# Reshaping a nanobody interface with the Pam3 plug protein gp18

The starting design was a 126-residue nanobody modelled against the gp18 plug domain-containing protein of the cyanophage Pam3 baseplate. All structures and binding effects were computed, not measured.

Target sequence: MIYEIPTTTEQKQTQNFEIFGLELELTLKFNEVGSVWQYDLTDLNSNKILAFNKGLAVNSPSLINKNLPFVFMLADATKSGINCVDYSELGERLKLYAVGKDDFKAAISELVKDRT

Starting nanobody: EVQLLESGGGLVQPGGSLRLSCAASGFTFSNSFMSWVRQAPGKGPEWVSGIEPQKGDQYYADSVQGRFTISRDNSKNTLYLQMNSLRAEDTAVYYCARVEITVTPTLRLVQTMLSRGQGTLVTVSS

In silico complex, binder last:
């Protein structure tokens, strides 16, 4: 299961949403020194902090925590391959997704099998 | 020129351990999702483990979870696989691979094997 997480171009933003049976609060913060988005994630039902100041790499998973059934992915569909990020690109060139861990592992396994 | 050079394979008894290394060059190693892929004799390739850029959070196939440990040293451009509690079914050629995984606007995963090494043979036998 893959979900697109709604975002804005604000350098700090907070969204609440429900995915994978979890009610979550996500705060995204742009780190201008590192040119990288960082996030805080809280489980609203338990008030447990799931992640604090965790970074997002373009076209790579971000493992929020070992016990969660999904990862975040900051995706760039333009094929630039550049990990240099401007804050205004979020919601534009760069989109944030939540991807189930089983779907992620299945995709890697399928890629390997197709190299027969 | 992208190069991935695996080493550390050999003959080991069941229950034994080996540590594989992969020397990388020609790309920004620290920004790449890296994986180990294996191919047993007469079988298709199997994904073993992956590691995120930078922070190095790890992913494992169920068949190796708890026995294998992937790691990276970004200062040396080197990927590692520590293999413990080896079994006969772990016998394979092990490849270091650079993989890109992303999501399309249509909510589909797109995965590409950008490069792969020549491999190193691990044999687990009595």
């Amino acid at each position: 299961m893959i979900y697109e997480i709604p975002t804005t171009t604000e350098q700090k933003q907070t969204q609440n949403f429900e995915i994978f049976g979890l009610e979550l609060e996500l705060t995204l913060k742009f780190n201008e020194v590192g040119s990288v988005w960082q996030y805080d994630l809280t489980d609203l039902n338990s008030n447990k902090i799931l992640a604090f100041n965790k970074g997002l790499a373009v076209n790579s998973p971000s493992l929020i925590n070992k016990n969660l059934p999904f990862v975040f992915m900051l995706a760039d569909a333009t094929k630039s391959g550049i990990n240099c990020v401007d804050y205004s690109e979020l919601g534009e060139r760069l989109k944030l997704y939540a991807v189930g861990k089983d779907d992620f592992k299945a995709a890697i396994s399928e890629l390997v099998k197709d190299r027969t | 020129e992208v190069q991935l050079l695996e080493s550390g394979g050999g003959l080991v008894q069941p229950g034994g351990s080996l540590r594989l290394s992969c020397a990388a060059s020609g790309f920004t190693f620290s920004n790449s999702f890296m994986s180990w892929v294996r191919q047993a004799p007469g079988k298709g390739p199997e994904w073993v483990s992956g590691i995120e850029p930078q922070k190095g959070d790890q992913y494992y196939a169920d068949s190796v979870q708890g026995r294998f440990t992937i790691s990276r040293d970004n200062s040396k451009n080197t990927l590692y696989l520590q293999m413990n509690s080896l079994r006969a079914e772990d016998t394979a050629v092990y490849y270091c691979a650079r993989v890109e995984i992303t999501v399309t606007p249509t909510l589909r995963l797109v995965q590409t094997m950008l490069s792969r090494g020549q491999g190193t043979l691990v044999t687990v036998s009595s």

Numbering runs sequentially along each chain, without an antibody scheme. The nanobody's CDR3 laid Ile101 and Leu109 across a hydrophobic patch that included target Met73, Val99, Phe104, Ala107 and Ile108. CDR2 met the target loop around Pro61 and Leu63, and binder Asp57 formed a salt bridge with target Lys54. Every swap was made in the binder, and each mutant was compared with the parent sequence, the best design up to that point.

## 1. Asp57Leu and Gln58Trp

For predicted binding to the target, Asp57Leu with Gln58Trp was inconsequential. In CDR2, Leu57 gave up the salt bridge to target Lys54 but still touched Leu63, which the new tryptophan only grazed. Added nonpolar contact may have offset the lost charge pair. Neither swap was kept.

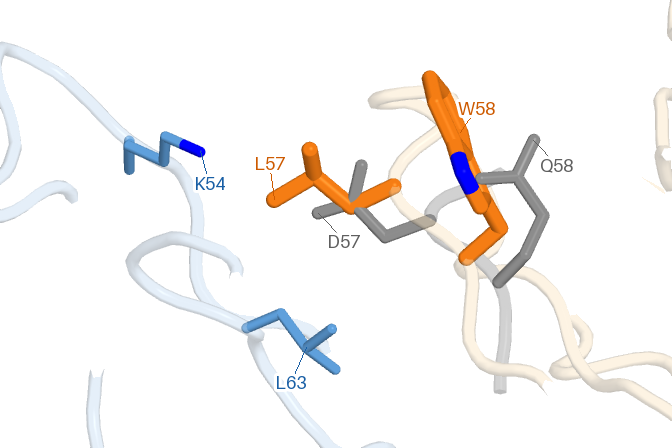
Asp57Leu and Gln58Trp near target Lys54 and Leu63, with old side chains gray, new ones orange and target residues blue. In every panel, a dashed line is a polar contact in that particular model; a bond that most other predictions lack is treated as absent in the text.

## 2. Asp57Tyr

Asp57Tyr was a predicted gain for binding. Tyrosine also sacrificed the salt bridge and lay against target Leu63, while binder Tyr59 shifted from target Pro61 to Ile108. A broad aromatic ring may have covered the leucine better. This mutant became the parent sequence.

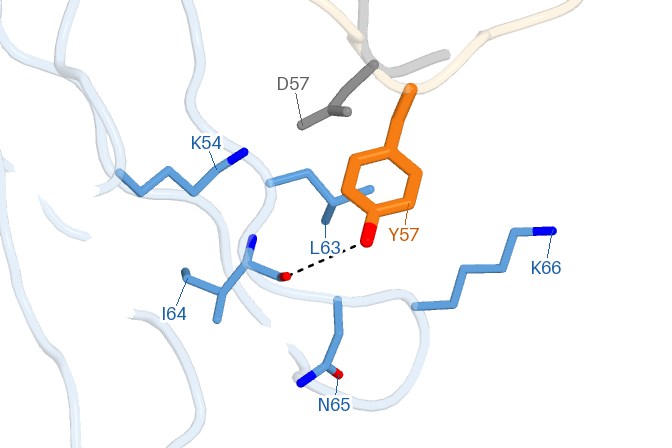
Asp57Tyr beside target Lys54 and Leu63 through Lys66.

## 3. Ile101Phe

Ile101Phe appeared inconsequential for modelled binding. This CDR3 position kept its backbone hydrogen bond to target Asn59 and its contacts with Met73, Phe104 and Ile108, adding Pro61. However, binder Thr102 lost its hydrogen bond to target Asn59 and binder Leu109 left target Val99, perhaps cancelling any benefit. Isoleucine stayed.

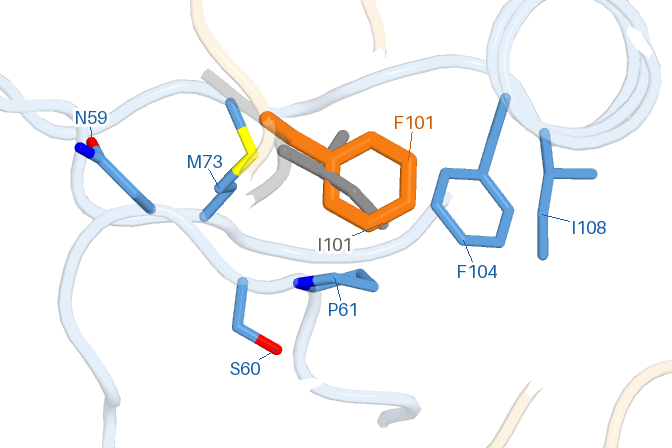
Ile101Phe among target Asn59, Pro61, Met73, Phe104 and Ile108.

## 4. Tyr57Met and Thr112Val

The modelled interface after Tyr57Met and Thr112Val was plausibly less stable. Methionine still rested on target Leu63, and the new CDR3 valine reached the target's own Val112, but binder Glu52 lost its hydrogen bond to the Leu63 backbone. Neither swap could be blamed alone, and both were dropped.

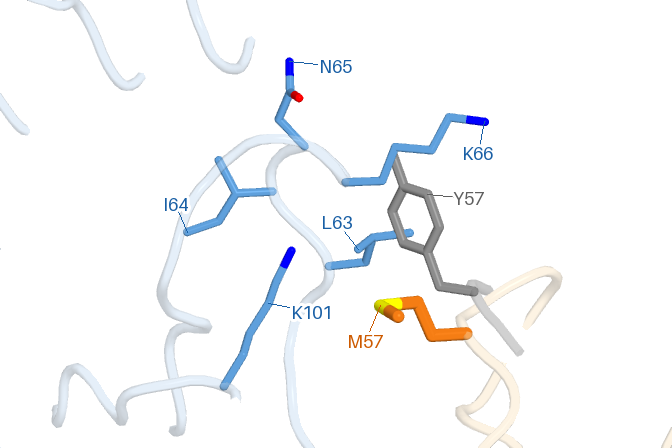
Tyr57Met near target Leu63 through Lys66 and Lys101.

## 5. Thr112Val and Met113Gln

For predicted binding, Thr112Val with Met113Gln was very harmful. In the parent sequence, Thr112 had no lasting partner and Met113 only brushed target Leu111, so the old contacts did not explain so large a loss. The mutant could not be placed reliably on the target and was discarded.

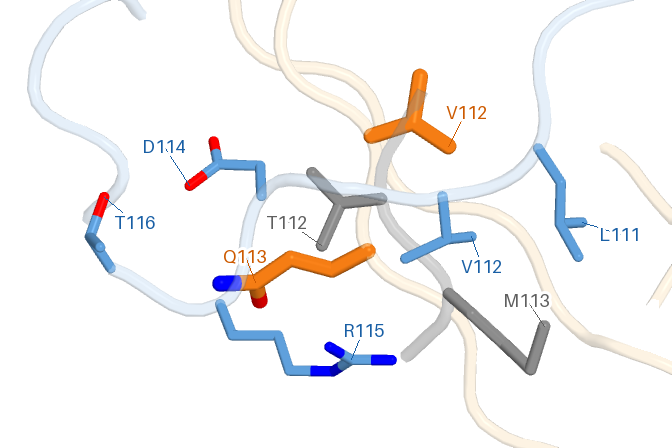
Thr112Val and Met113Gln, laid onto the parent's pose, near target Leu111, Val112 and Arg115.

## 6. Tyr57Asn and Tyr59Phe

Tyr57Asn with Tyr59Phe amounted to a loss for computed binding. Asn57 still met target Leu63, while Phe59 kept target Phe104 and Ile108 and added Lys105. The contacts offered no clear cause; removing either the ring at 57 or the hydroxyl at 59 could have mattered. Both tyrosines remained.

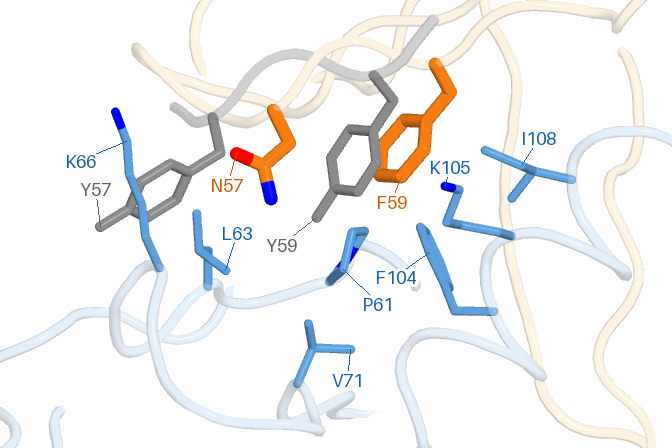
Tyr57Asn and Tyr59Phe with target Leu63, Phe104, Lys105 and Ile108.

## 7. Leu109Phe

Leu109Phe appeared detrimental to predicted binding. The CDR3 leucine had nestled among target Ile2, Met73, Val99, Asp103, Phe104 and Ala107. The mutant gave no trustworthy binding geometry, but a larger, rigid ring may not have fitted so enclosed a site. Leucine was retained.

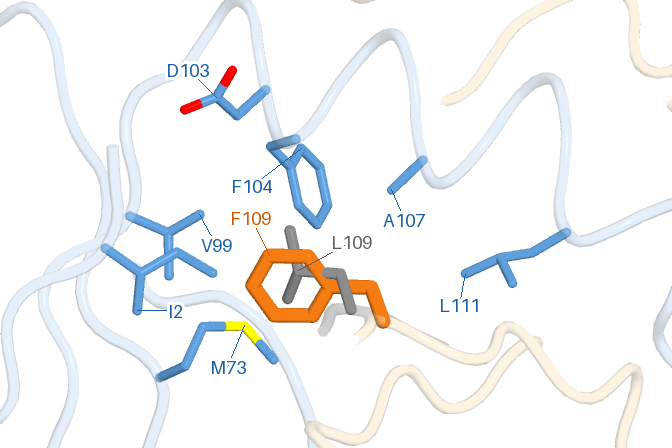
Leu109Phe among target Ile2, Met73, Val99, Phe104 and Ala107.

## 8. Tyr57Ile and Ile101Lys

After Tyr57Ile and Ile101Lys, the interface was predicted to be far less stable, and its arrangement was uncertain. Ile101 had sat against target Met73, Phe104 and Ile108, where burying a lysine's charge would probably be costly. Losing Tyr57 may also have contributed. The pair was rejected.

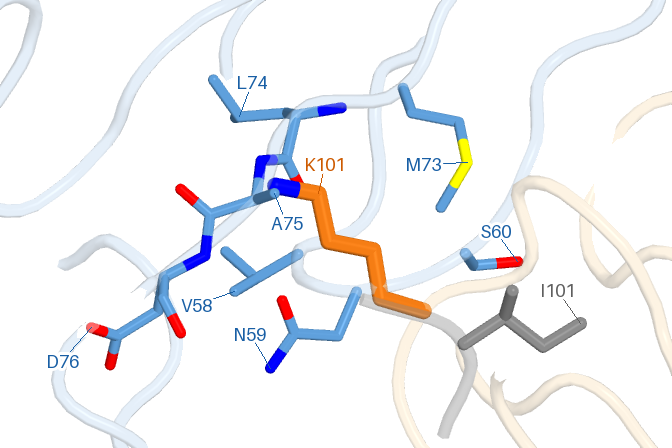
Ile101Lys, laid onto the parent's pose, near target Asn59, Met73 and Asp76.

## 9. Thr112Asn and Met113Ile

For computed binding, Thr112Asn with Met113Ile made little difference. Asn112 skimmed target Val112 and Lys113. Ile113 engaged more than methionine had, touching target Leu111 and Asp114 and forming backbone hydrogen bonds with Lys113 and Arg115. Contacts so near the target's chain end may have been too mobile to help. The parent sequence stood.

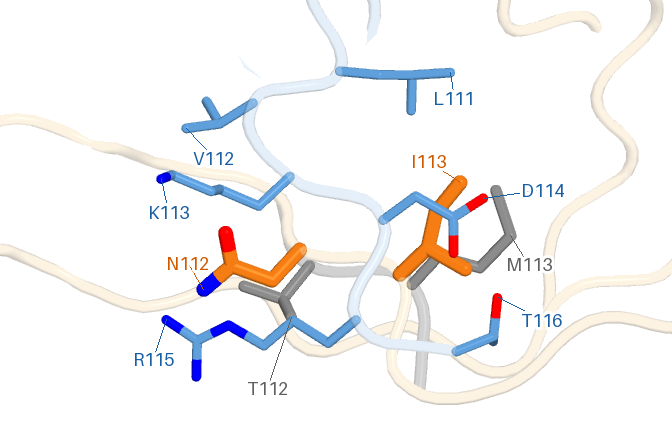
Thr112Asn and Met113Ile alongside target Leu111 through Thr116.

## 10. Gln111Val

Gln111Val was a non-event for predicted binding. The CDR3 glutamine's hydrogen bond to the backbone of target Ile108 gave way to nonpolar contacts with Ala107, Ile108 and Leu111. Binder Val37 reached target Val112, but binder Tyr59 and Ile101 slipped off Ile108, suggesting an even trade. Valine was not kept.

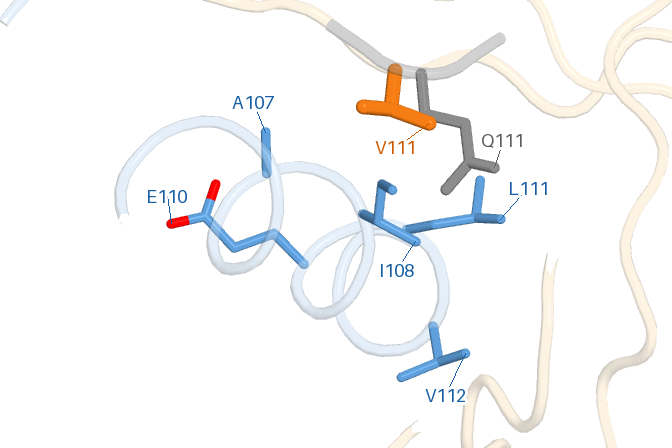
Gln111Val against target Ala107, Ile108 and Leu111.

## 11. Tyr57Asp and Gln111Ala

Tyr57Asp with Gln111Ala appeared beneficial to modelled binding. Asp57 restored the salt bridge to target Lys54. Ala111 exchanged glutamine's hydrogen bond for contact with target Ala107 and Leu111, and framework Val37 and Pro45 both reached target Val112. A small side chain may have let the target helix approach more closely, although alanine was never tested alone. Both swaps entered the parent sequence.

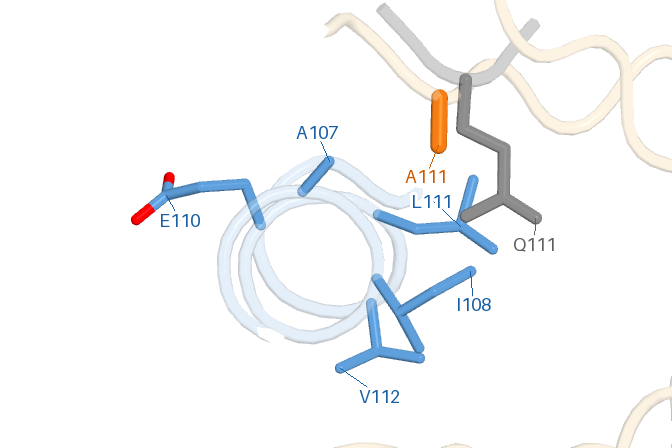
Gln111Ala against target Ala107, Leu111 and Val112.

## 12. Pro53Asp and Thr102Tyr

The computed interface after Pro53Asp and Thr102Tyr was plausibly less stable. In CDR2, Pro53 had rested on target Ala57 and Ser60, whereas aspartate scarcely reached Ala57. Tyr102 kept threonine's contact with target Asn59 and added Lys79. Proline's packing or rigidity may have been missed, but the two effects could not be separated. Both swaps were dropped.

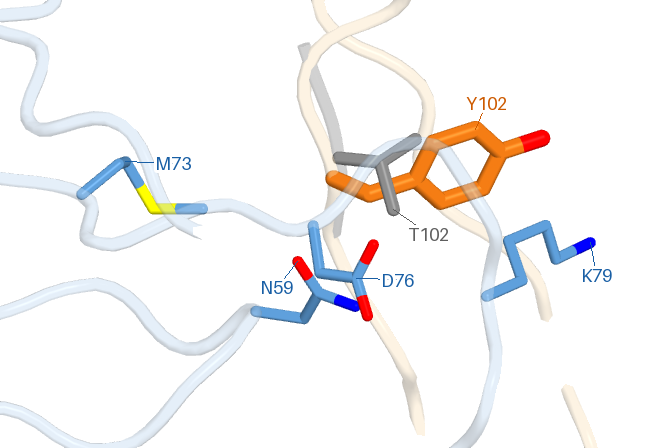
Thr102Tyr near target Asn59, Met73, Asp76 and Lys79.

## 13. Ile101Phe

For predicted binding, Ile101Phe on this parent sequence was strongly beneficial. Phenylalanine preserved the backbone hydrogen bond to target Asn59 and the contacts with Pro61, Met73 and Phe104, and extended to Ile108. Binder Phe33 and Glu52 also picked up target Ile64.

The same swap had been neutral in mutant 3, when isoleucine already reached Ile108. That contact disappeared in mutant 11, so the ring may now have had a gap to fill. Phe101 was carried forward.

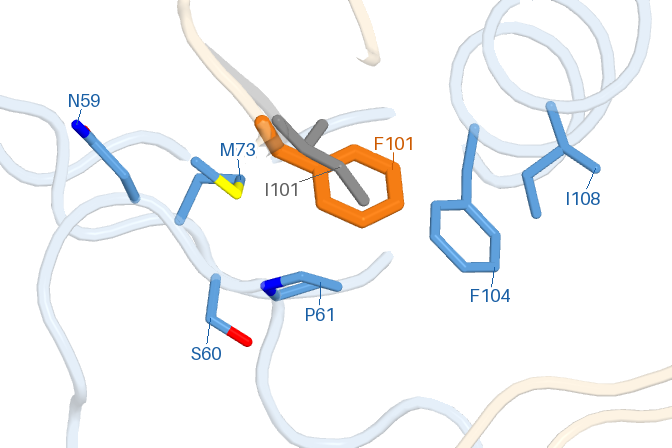
Ile101Phe with target Asn59, Pro61, Met73, Phe104 and Ile108.

## 14. Gln54Leu

Gln54Leu counted as neither gain nor loss for computed binding. The CDR2 glutamine had lacked a consistent partner. Leucine settled on target Gly55 and Ala57, while binder Tyr59 lost target Lys105. The added contact was apparently too modest to matter, and the parent sequence was unchanged.

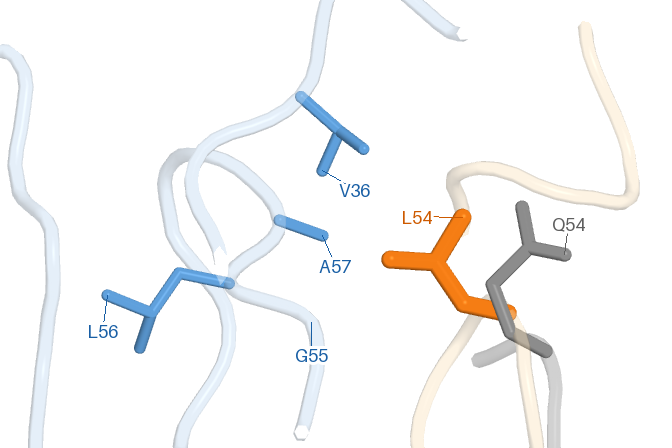
Gln54Leu beside target Val36, Gly55, Leu56 and Ala57.

## 15. Gln54Leu and Lys55Asp

Gln54Leu with Lys55Asp appeared beneficial to predicted binding. Neither original residue had steadily engaged the target. Leu54 now lay along target Gly55, Leu56 and Ala57, while Asp55 formed a salt bridge with target Lys54 and a hydrogen bond to the Gly55 backbone. Binder Glu52 gave up contacts, including its own bridge to Lys54.

Since leucine alone had been neutral, the gain pointed to Lys55Asp, at least alongside Leu54, probably because a negative charge better suited the target lysine. Both swaps were kept.

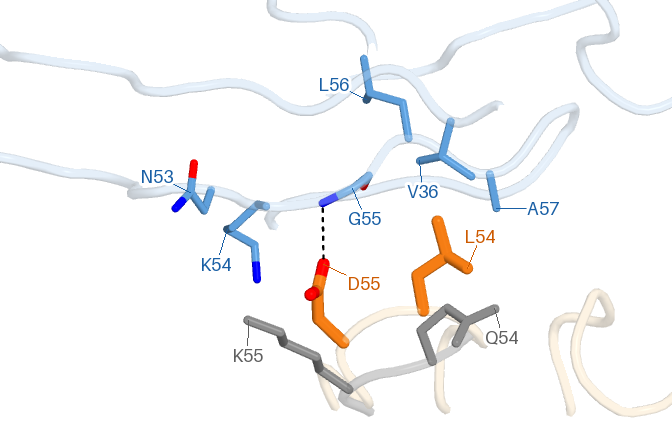
Gln54Leu and Lys55Asp near target Lys54, Gly55, Leu56 and Ala57.

## The best design and what the target favors

Mutant 15 was the best overall, with predicted binding far better than the starting design's. It carried Gln54Leu, Lys55Asp, Ile101Phe and Gln111Ala, position 57 having returned to aspartate.

Final nanobody: EVQLLESGGGLVQPGGSLRLSCAASGFTFSNSFMSWVRQAPGKGPEWVSGIEPLDGDQYYADSVQGRFTISRDNSKNTLYLQMNSLRAEDTAVYYCARVEFTVTPTLRLVATMLSRGQGTLVTVSS

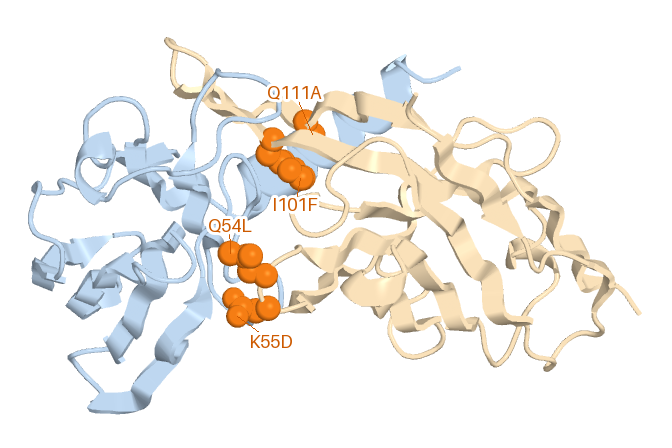
The final complex, with the target pale blue, the binder pale orange and side chains that differ from the start as orange spheres.

The predictions favor a hydrophobic CDR3 sized to the patch around target Met73, Phe104, Ala107 and Ile108: phenylalanine at binder position 101, leucine at 109 and a small alanine at 111. These choices appear linked, since Phe101 helped only once Asp57 and Ala111 were present. In CDR2, the predictions favor aspartates at 55 and 57 facing target Lys54, with Pro53 and Leu54 against the adjoining target loop.

They argue against a bulky ring at binder position 109 and, less certainly because the swaps were paired, against lysine at 101, aspartate at 53, valine at 112 or glutamine at 113. Extra contacts at the rim of the interface did not by themselves improve predicted binding.